# A nanobody against archaeal elongation factor 1-beta

## The starting interface

The starting design was a 123-residue nanobody directed at elongation factor 1-beta from a Euryarchaeota archaeon, possibly a single domain of that protein. All structures and binding outcomes here came from prediction, and none was measured.

Target: MGKVAVSFRIMPEDVEVDLGAVQRLIRESLGGKVKKLEVKPIAFGLKAVEAIVVVDDASGEMERVEAALGQIPGVGGVEAVEVTLL

Starting nanobody: QVQLVESGGGLAQAGGSLRLSCAASGRGREVDMIAWFRQPPGKEREFVAAGARKHGIRYYADSVKGRFTISRDNAKNTVYLQMNSLKPEDTAVYYCAARDILNWNKVITKQYWGQGTQVTVSS

Here is the predicted structure of the unmutated complex.
Amino acid sequence: MGKVAVSFRIMPEDVEVDLGAVQRLIRESLGGKVKKLEVKPIAFGLKAVEAIVVVDDASGEMERVEAALGQIPGVGGVEAVEVTLL
Amino acid sequence: QVQLVESGGGLAQAGGSLRLSCAASGRGREVDMIAWFRQPPGKEREFVAAGARKHGIRYYADSVKGRFTISRDNAKNTVYLQMNSLKPEDTAVYYCAARDILNWNKVITKQYWGQGTQVTVSS
Repeated sequence: MGKVAVSFRIMPEDVEVDLGAVQRLIRESLGGKVKKLEVKPIAFGLKAVEAIVVVDDASGEMERVEAALGQIPGVGGVEAVEVTLL
Repeated sequence: QVQLVESGGGLAQAGGSLRLSCAASGRGREVDMIAWFRQPPGKEREFVAAGARKHGIRYYADSVKGRFTISRDNAKNTVYLQMNSLKPEDTAVYYCAARDILNWNKVITKQYWGQGTQVTVSS
């Protein structure tokens, strides 16, 4: 079993959340697993963070990463929206 | 091809409550986000509240926090705005809007608006 790239959509809990701070905390938490971080518009002037993270596909690592992202202050929800085999 | 129909507007007294409904119909895909906007007399349309399809996340403008609650009934494909502690400044035409996003990593987005429902709050 190889590695996968997972695209996560990380929704703030409130419109006032500093998404720059969320991005910094993601990098601190996940380090080298992070392939991409970007603030992207979602709808109606609201924004979310896209995080592309590389994990092992058979180890439960994706679930642990999703949980870790959900624990970051200011995060209201985390969704894996795409998984790409590497 | 998604149609949004607002209902539940009308006349209320200050301190009262109203519940707005936004019913989605048509052959649309699962709607990712639904929001409420309002246009007060002589002013530009402003954001009121939004709800994401997943996670139960809800967003509110500061002017309505603690007074308004957005909720969703997925079985009826309907979103509600419960408006409590109404004030005369809440008087506006209220619009429902929806964004039909299949995958935001791909450039396929559609946005829909309802026709609006009048809310009038008397002092």

Residues are numbered sequentially along each chain, not by an antibody scheme. The nanobody lay across the target's strands and adjoining loops. Its M33, A35, F37, A97, R99 and Q111 surrounded target F44, while CDR2 covered target M11 and the stretch from G76 to E79. In CDR3, W104 rested on target R9, K40 and E50. Each candidate was made from the baseline, the best design up to that point, and compared with it.

## CDR3 and CDR1 near target F44

The first candidate combined I101R and Q111N in CDR3, where I101 grazed target I42 and Q111 lay against target F44. The pair was expected to reduce affinity. No reliable pose emerged, and neither the added charge nor the shortened amide could be blamed alone.

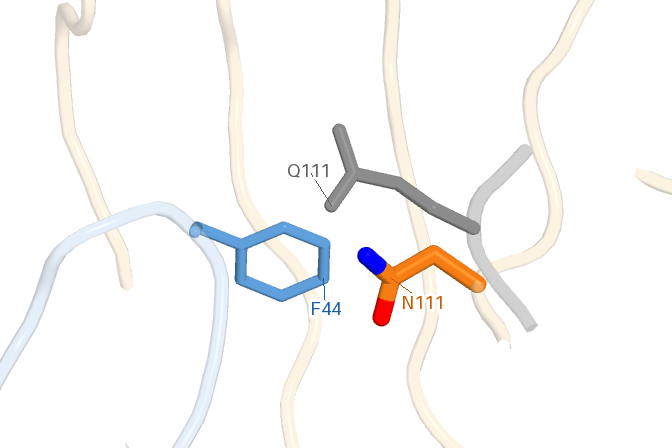
Q111N beside target F44, with the old side chain gray, the new one orange and the target blue. Only one of the repeated predictions is pictured each time, with dashes for its possible hydrogen bonds; the text follows the consensus of the predictions, so the two can differ.

M33W changed a CDR1 methionine that touched target M11, I42, A43, F44 and L46. This mutation was expected to reduce affinity, and the complex could not be modelled with confidence. A rigid indole may not have fitted where a flexible chain had threaded among its neighbors.

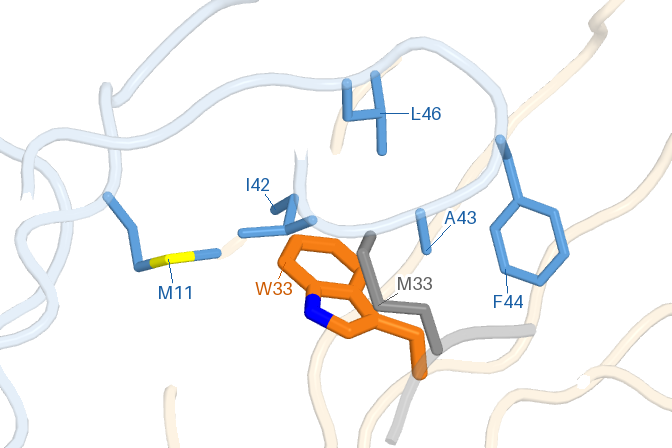
M33W with target M11, I42, A43, F44 and L46.

## CDR2 and the base of CDR3

I57D replaced a CDR2 isoleucine lying on target M11 and G76. A large reduction in affinity was expected. The pose was uncertain, but a carboxylate would plausibly have been costly to bury against this nonpolar patch.

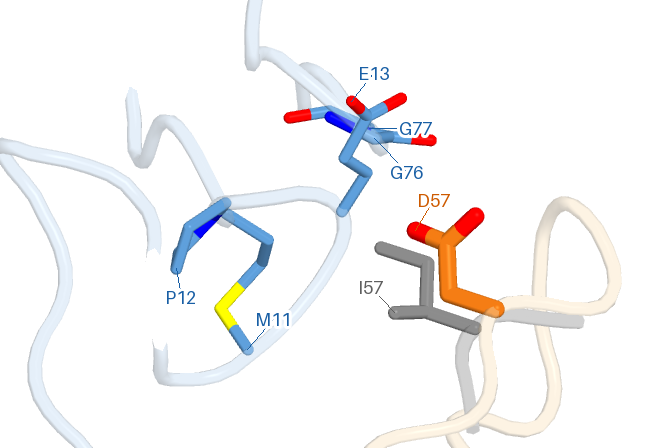
I57D near target M11 and G76.

At the base of CDR3, A98P altered an alanine that only brushed target F44. It was expected to reduce affinity sharply and gave no dependable pose. So slight a contact hardly explained this; proline may instead have distorted the backbone supporting the loop.

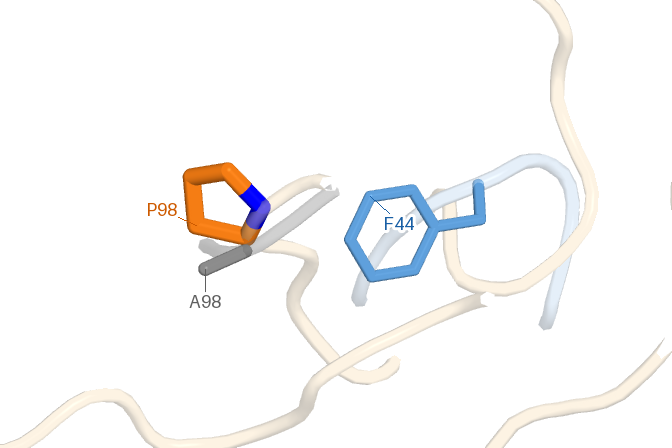
A98P near target F44, with the variant laid onto the earlier design's pose.

Y59F removed the hydroxyl from a CDR2 tyrosine that touched target M11, P12, D14, V15 and L46 and hydrogen-bonded to the P12 backbone. Affinity was expected to fall. Although the binding mode was unresolved, the result suggested that the hydroxyl's hydrogen bond mattered.

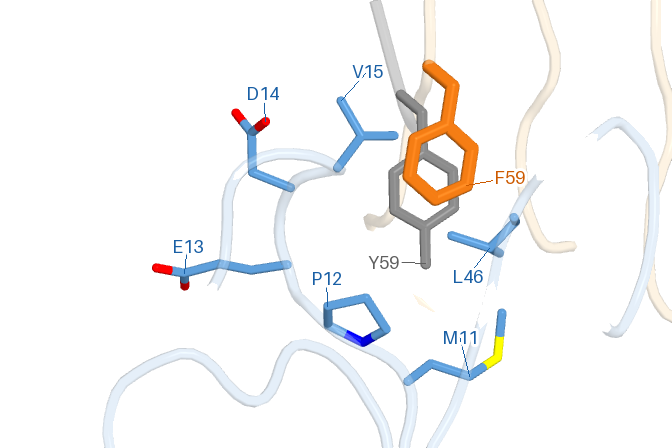
Y59F with target M11, P12, D14, V15 and L46.

I57M exchanged the isoleucine over target M11 and G76 for an unbranched side chain. The change was expected to reduce affinity and left the pose in doubt. Nonpolar character alone seemed insufficient, perhaps because methionine was too long or mobile.

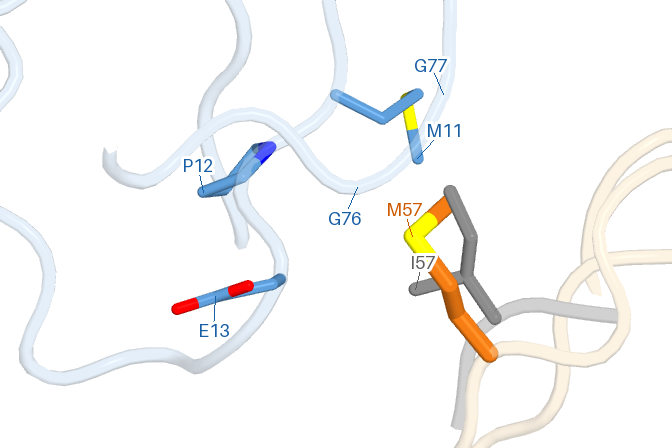
I57M near target M11 and G76.

Y59G was paired with R99I, changing both the tyrosine bonded to target P12 and an arginine resting on target A43 and F44. Together they were expected to reduce affinity, with no trustworthy pose. Glycine gave up both ring and hydroxyl, though its effect could not be separated from that of R99I.

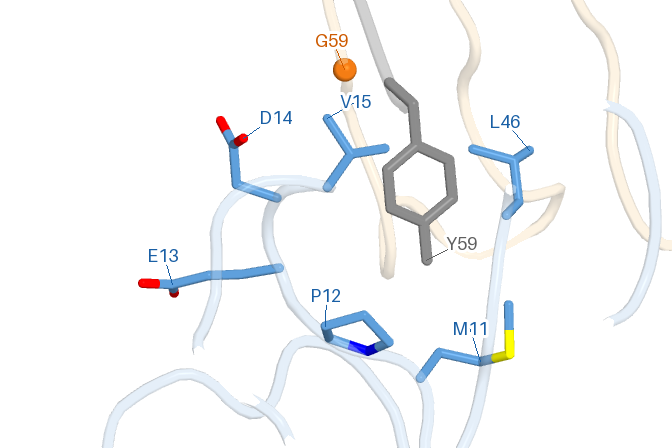
Y59G with target M11, P12, D14, V15 and L46.

## The CDR3 loop and the CDR2 face

L102P changed a CDR3 leucine that had no consistent contact with the target. It was expected to enhance affinity and became the baseline. The P102 backbone hydrogen-bonded to target R9, I101 settled against target R9 and I42, and framework F47 reached target F44. Meanwhile, D32 lost its salt bridge to target R9, and M33 left target I42 and A43. Proline probably held the loop in a shape that suited these strands.

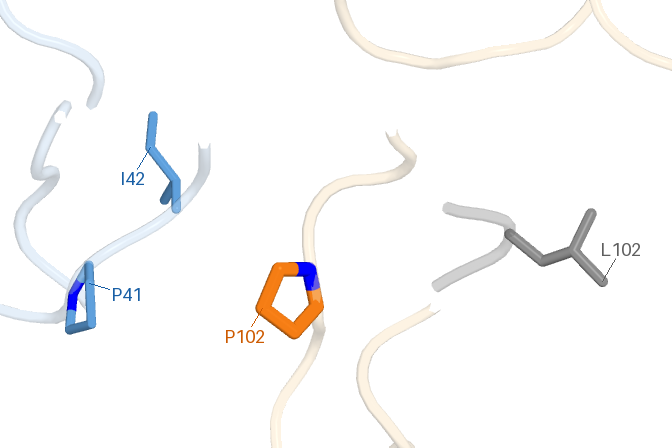
L102P near target P41 and I42, with the old binder laid onto the new pose.

A50T enlarged a CDR2 alanine in marginal contact with target F44 and L46. The expected effect was reduced affinity. T50 pressed on target L46 and W104 gained target V81, but M33 lost target L46 and F47 lost target F44. The branched side chain may have crowded its neighbors.

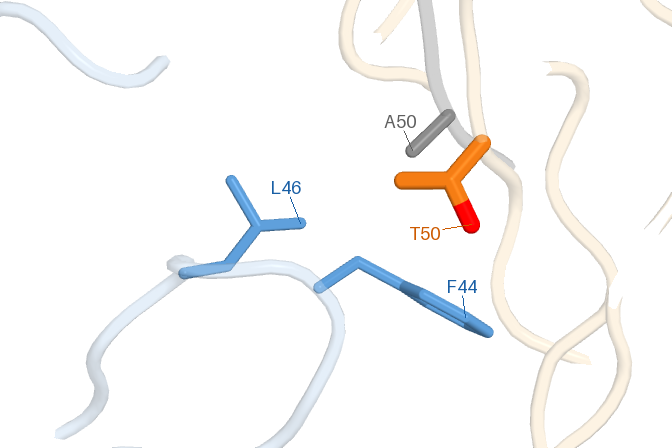
A50T beside target F44 and L46.

H55F and I57L came together in CDR2. H55 had touched target G77 and V78, hydrogen-bonding to the V78 backbone, while I57 covered target M11 and G76. The pair was expected to enhance affinity, and both mutations were carried forward. F55 gave up the hydrogen bond but extended its contact to target E79, L57 kept the same partners, and M33 lost target L46. A broader ring may have suited the strand surface exposed by glycine, but neither mutation was tested alone.

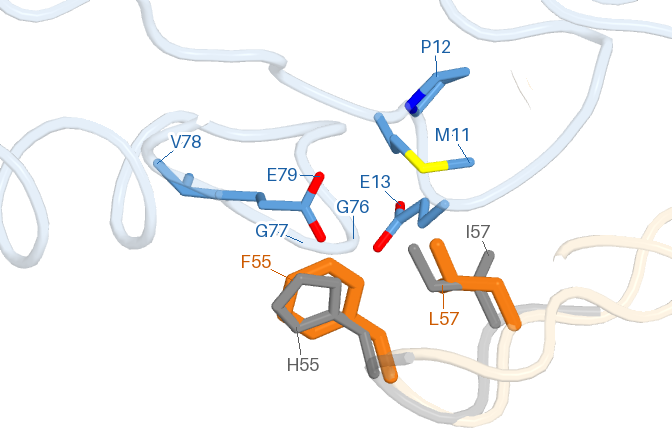
I57L and H55F with target M11 and G76 through E79.

## The pocket for target F44

R99L replaced the arginine that, in this baseline, lay against target F44. It was expected to reduce affinity greatly. L99 touched target A43 and F44, M33 regained target L46 and Y59 regained target M11, whereas F47 lost target F44 and I101 lost target M11. These exchanges did not clearly explain so large a drop.

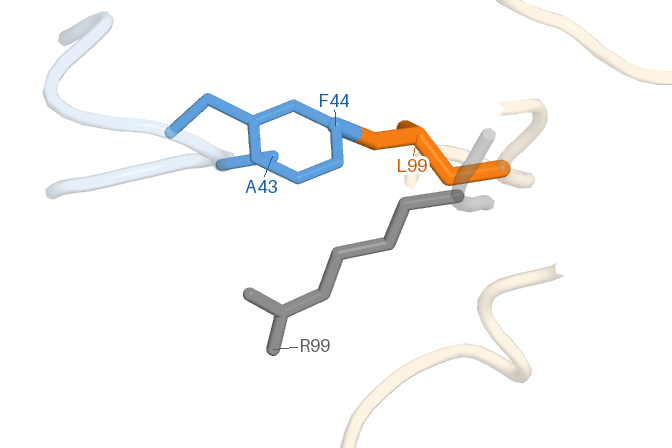
R99L beside target A43 and F44.

A97R put a long, charged side chain in place of an alanine touching target F44. Affinity was expected to drop steeply. R97 still met F44 and M33 regained target L46, but Q111 lost target F44 and I101 lost target M11. The pocket probably had little room for arginine's bulk or charge.

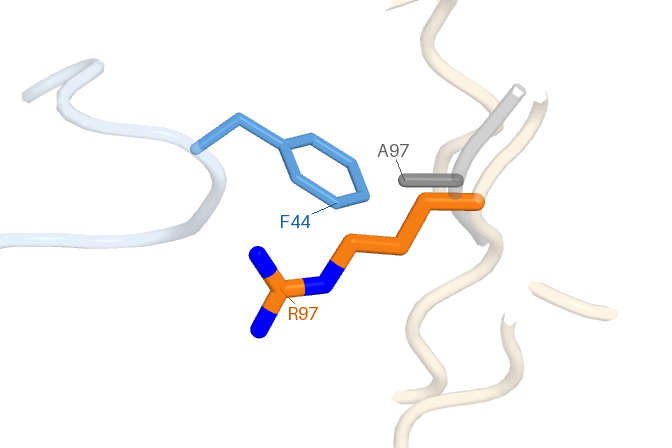
A97R beside target F44.

## CDR2 along the target strands

F55S exchanged the ring covering target G77, V78 and E79 for a small polar group. This candidate was expected to reduce affinity markedly. S55 made no lasting contact, and F47 and I101 slipped from target F44 and M11, respectively. Serine was apparently too short to cover the strand.

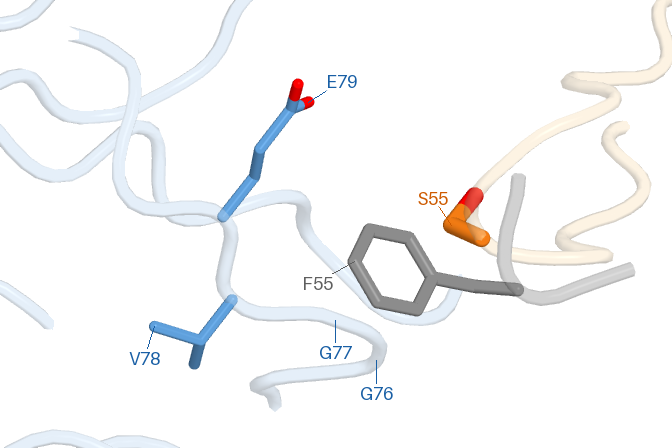
F55S with target G76 through E79.

Y59L was combined with Q111Y. Y59 had been bonded to the target P12 backbone and touched target D14, V15 and L46, while Q111 bordered target F44. The combination was expected to reduce affinity substantially, and no credible pose was found. Leucine could not supply the hydrogen bond, but the larger residue at 111 may also have contributed.

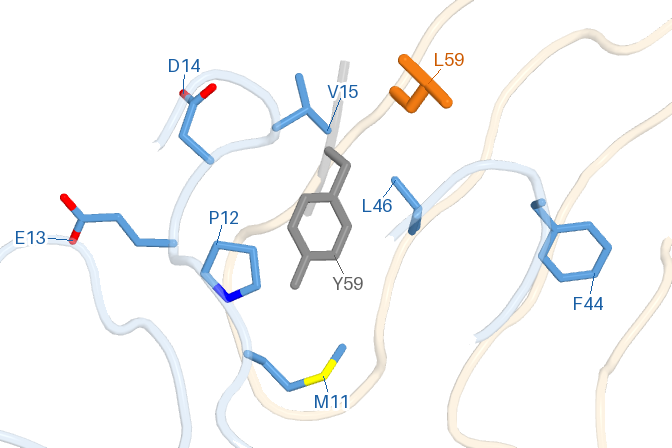
Y59L with target M11, P12, D14, V15, F44 and L46.

L57R changed the leucine over target M11 and G76. Much reduced affinity was expected, and the binder's placement was uncertain. Taken with I57D, this suggested that the patch tolerated neither sign of charge.

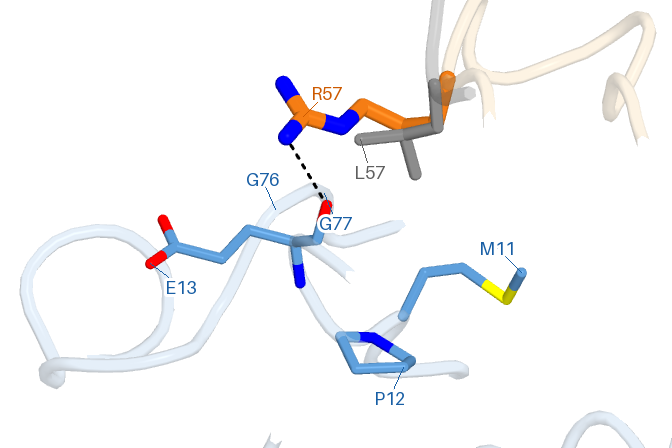
L57R near target M11 and G76.

## CDR3 beside target I42

I101L moved the branch point of a side chain touching target R9, M11 and I42. The mutation was expected to enhance affinity and joined the baseline. L101 kept those partners, while Y59 regained target M11 and W104 reached target I42. Leucine's shape probably let the surrounding residues sit more snugly.

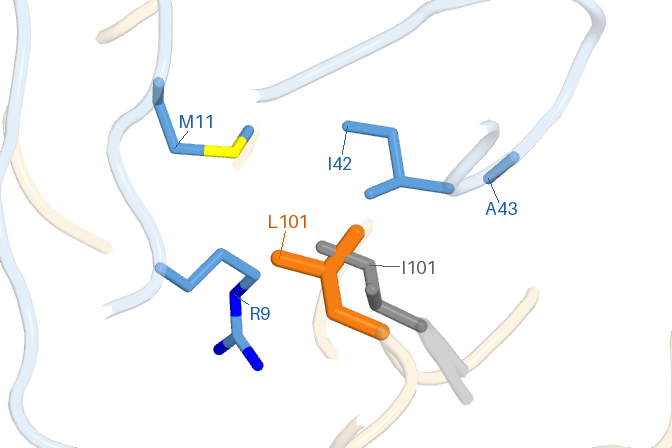
I101L with target R9, M11, I42 and A43.

V31N and L101S changed a CDR1 valine without stable target contacts and the leucine on target R9, M11 and I42. A strong reduction in affinity was expected. N31 also made no stable contact, S101 only skimmed target R9, and Y59 lost target M11. Lost nonpolar bulk at 101 was the likelier cause, though V31N could not be excluded.

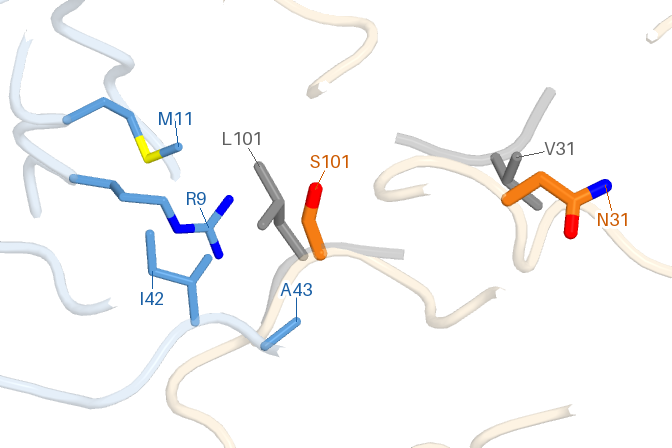
L101S, made together with V31N, near target R9, M11, I42 and A43.

R99T shortened the arginine then touching target A43 and F44. It was expected to leave affinity about unchanged, and the baseline was kept. T99 retained only target F44, and Y59 lost target M11. Arginine's charge thus seemed dispensable, and the contrast with R99L may have reflected shape or polarity.

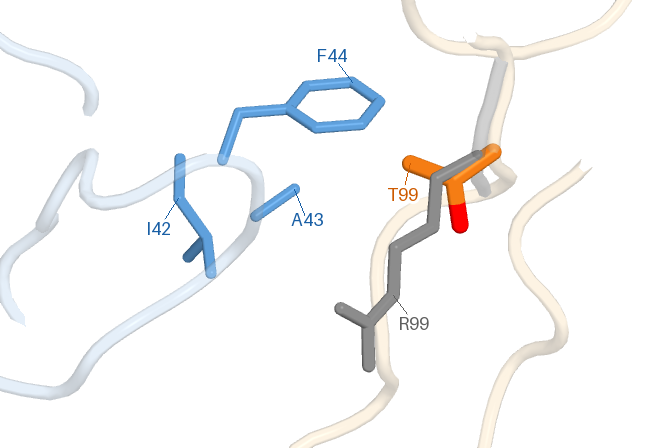
R99T with target I42, A43 and F44.

## The whole interface

The best design carried H55F, I57L, I101L and L102P. It was expected to have much higher affinity than the start, although its modelled interface was only moderately confident.

Final nanobody: QVQLVESGGGLAQAGGSLRLSCAASGRGREVDMIAWFRQPPGKEREFVAAGARKFGLRYYADSVKGRFTISRDNAKNTVYLQMNSLKPEDTAVYYCAARDLPNWNKVITKQYWGQGTQVTVSS

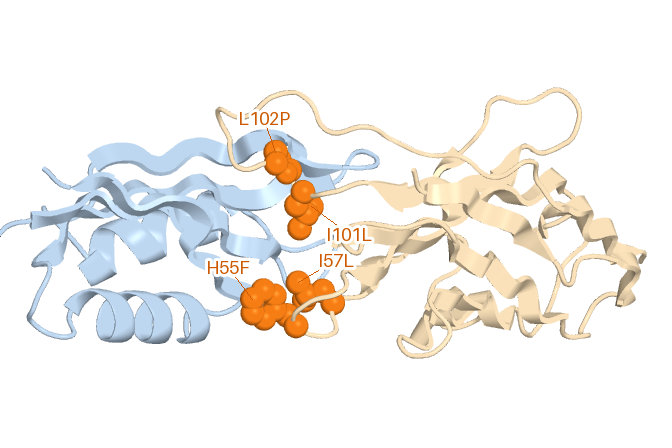
The final complex, with the target pale blue, the binder pale orange and side chains differing from the start as orange spheres.

The predictions favored enclosing target F44 with binder M33, A35, F37, F47, A97, R99 and Q111. Alanine was preferred at 97 and at nearby 50 and 98, while 99 accepted arginine or threonine. In CDR2, they favored an aromatic ring at 55 over target G77 to E79, a branched nonpolar residue at 57 on target M11 and G76, and tyrosine at 59 for the target P12 backbone. In CDR3, they favored leucine at 101 and proline at 102 against target R9 and I42. Binder W104 and the salt bridge from K54 to target E79 persisted but were never varied.

The changes to avoid, by these predictions, were charge at 57, loss of the hydroxyl at 59, small polar residues at 55 and probably 101, proline at 98, leucine at 99, and added bulk at 33, 50 or 97.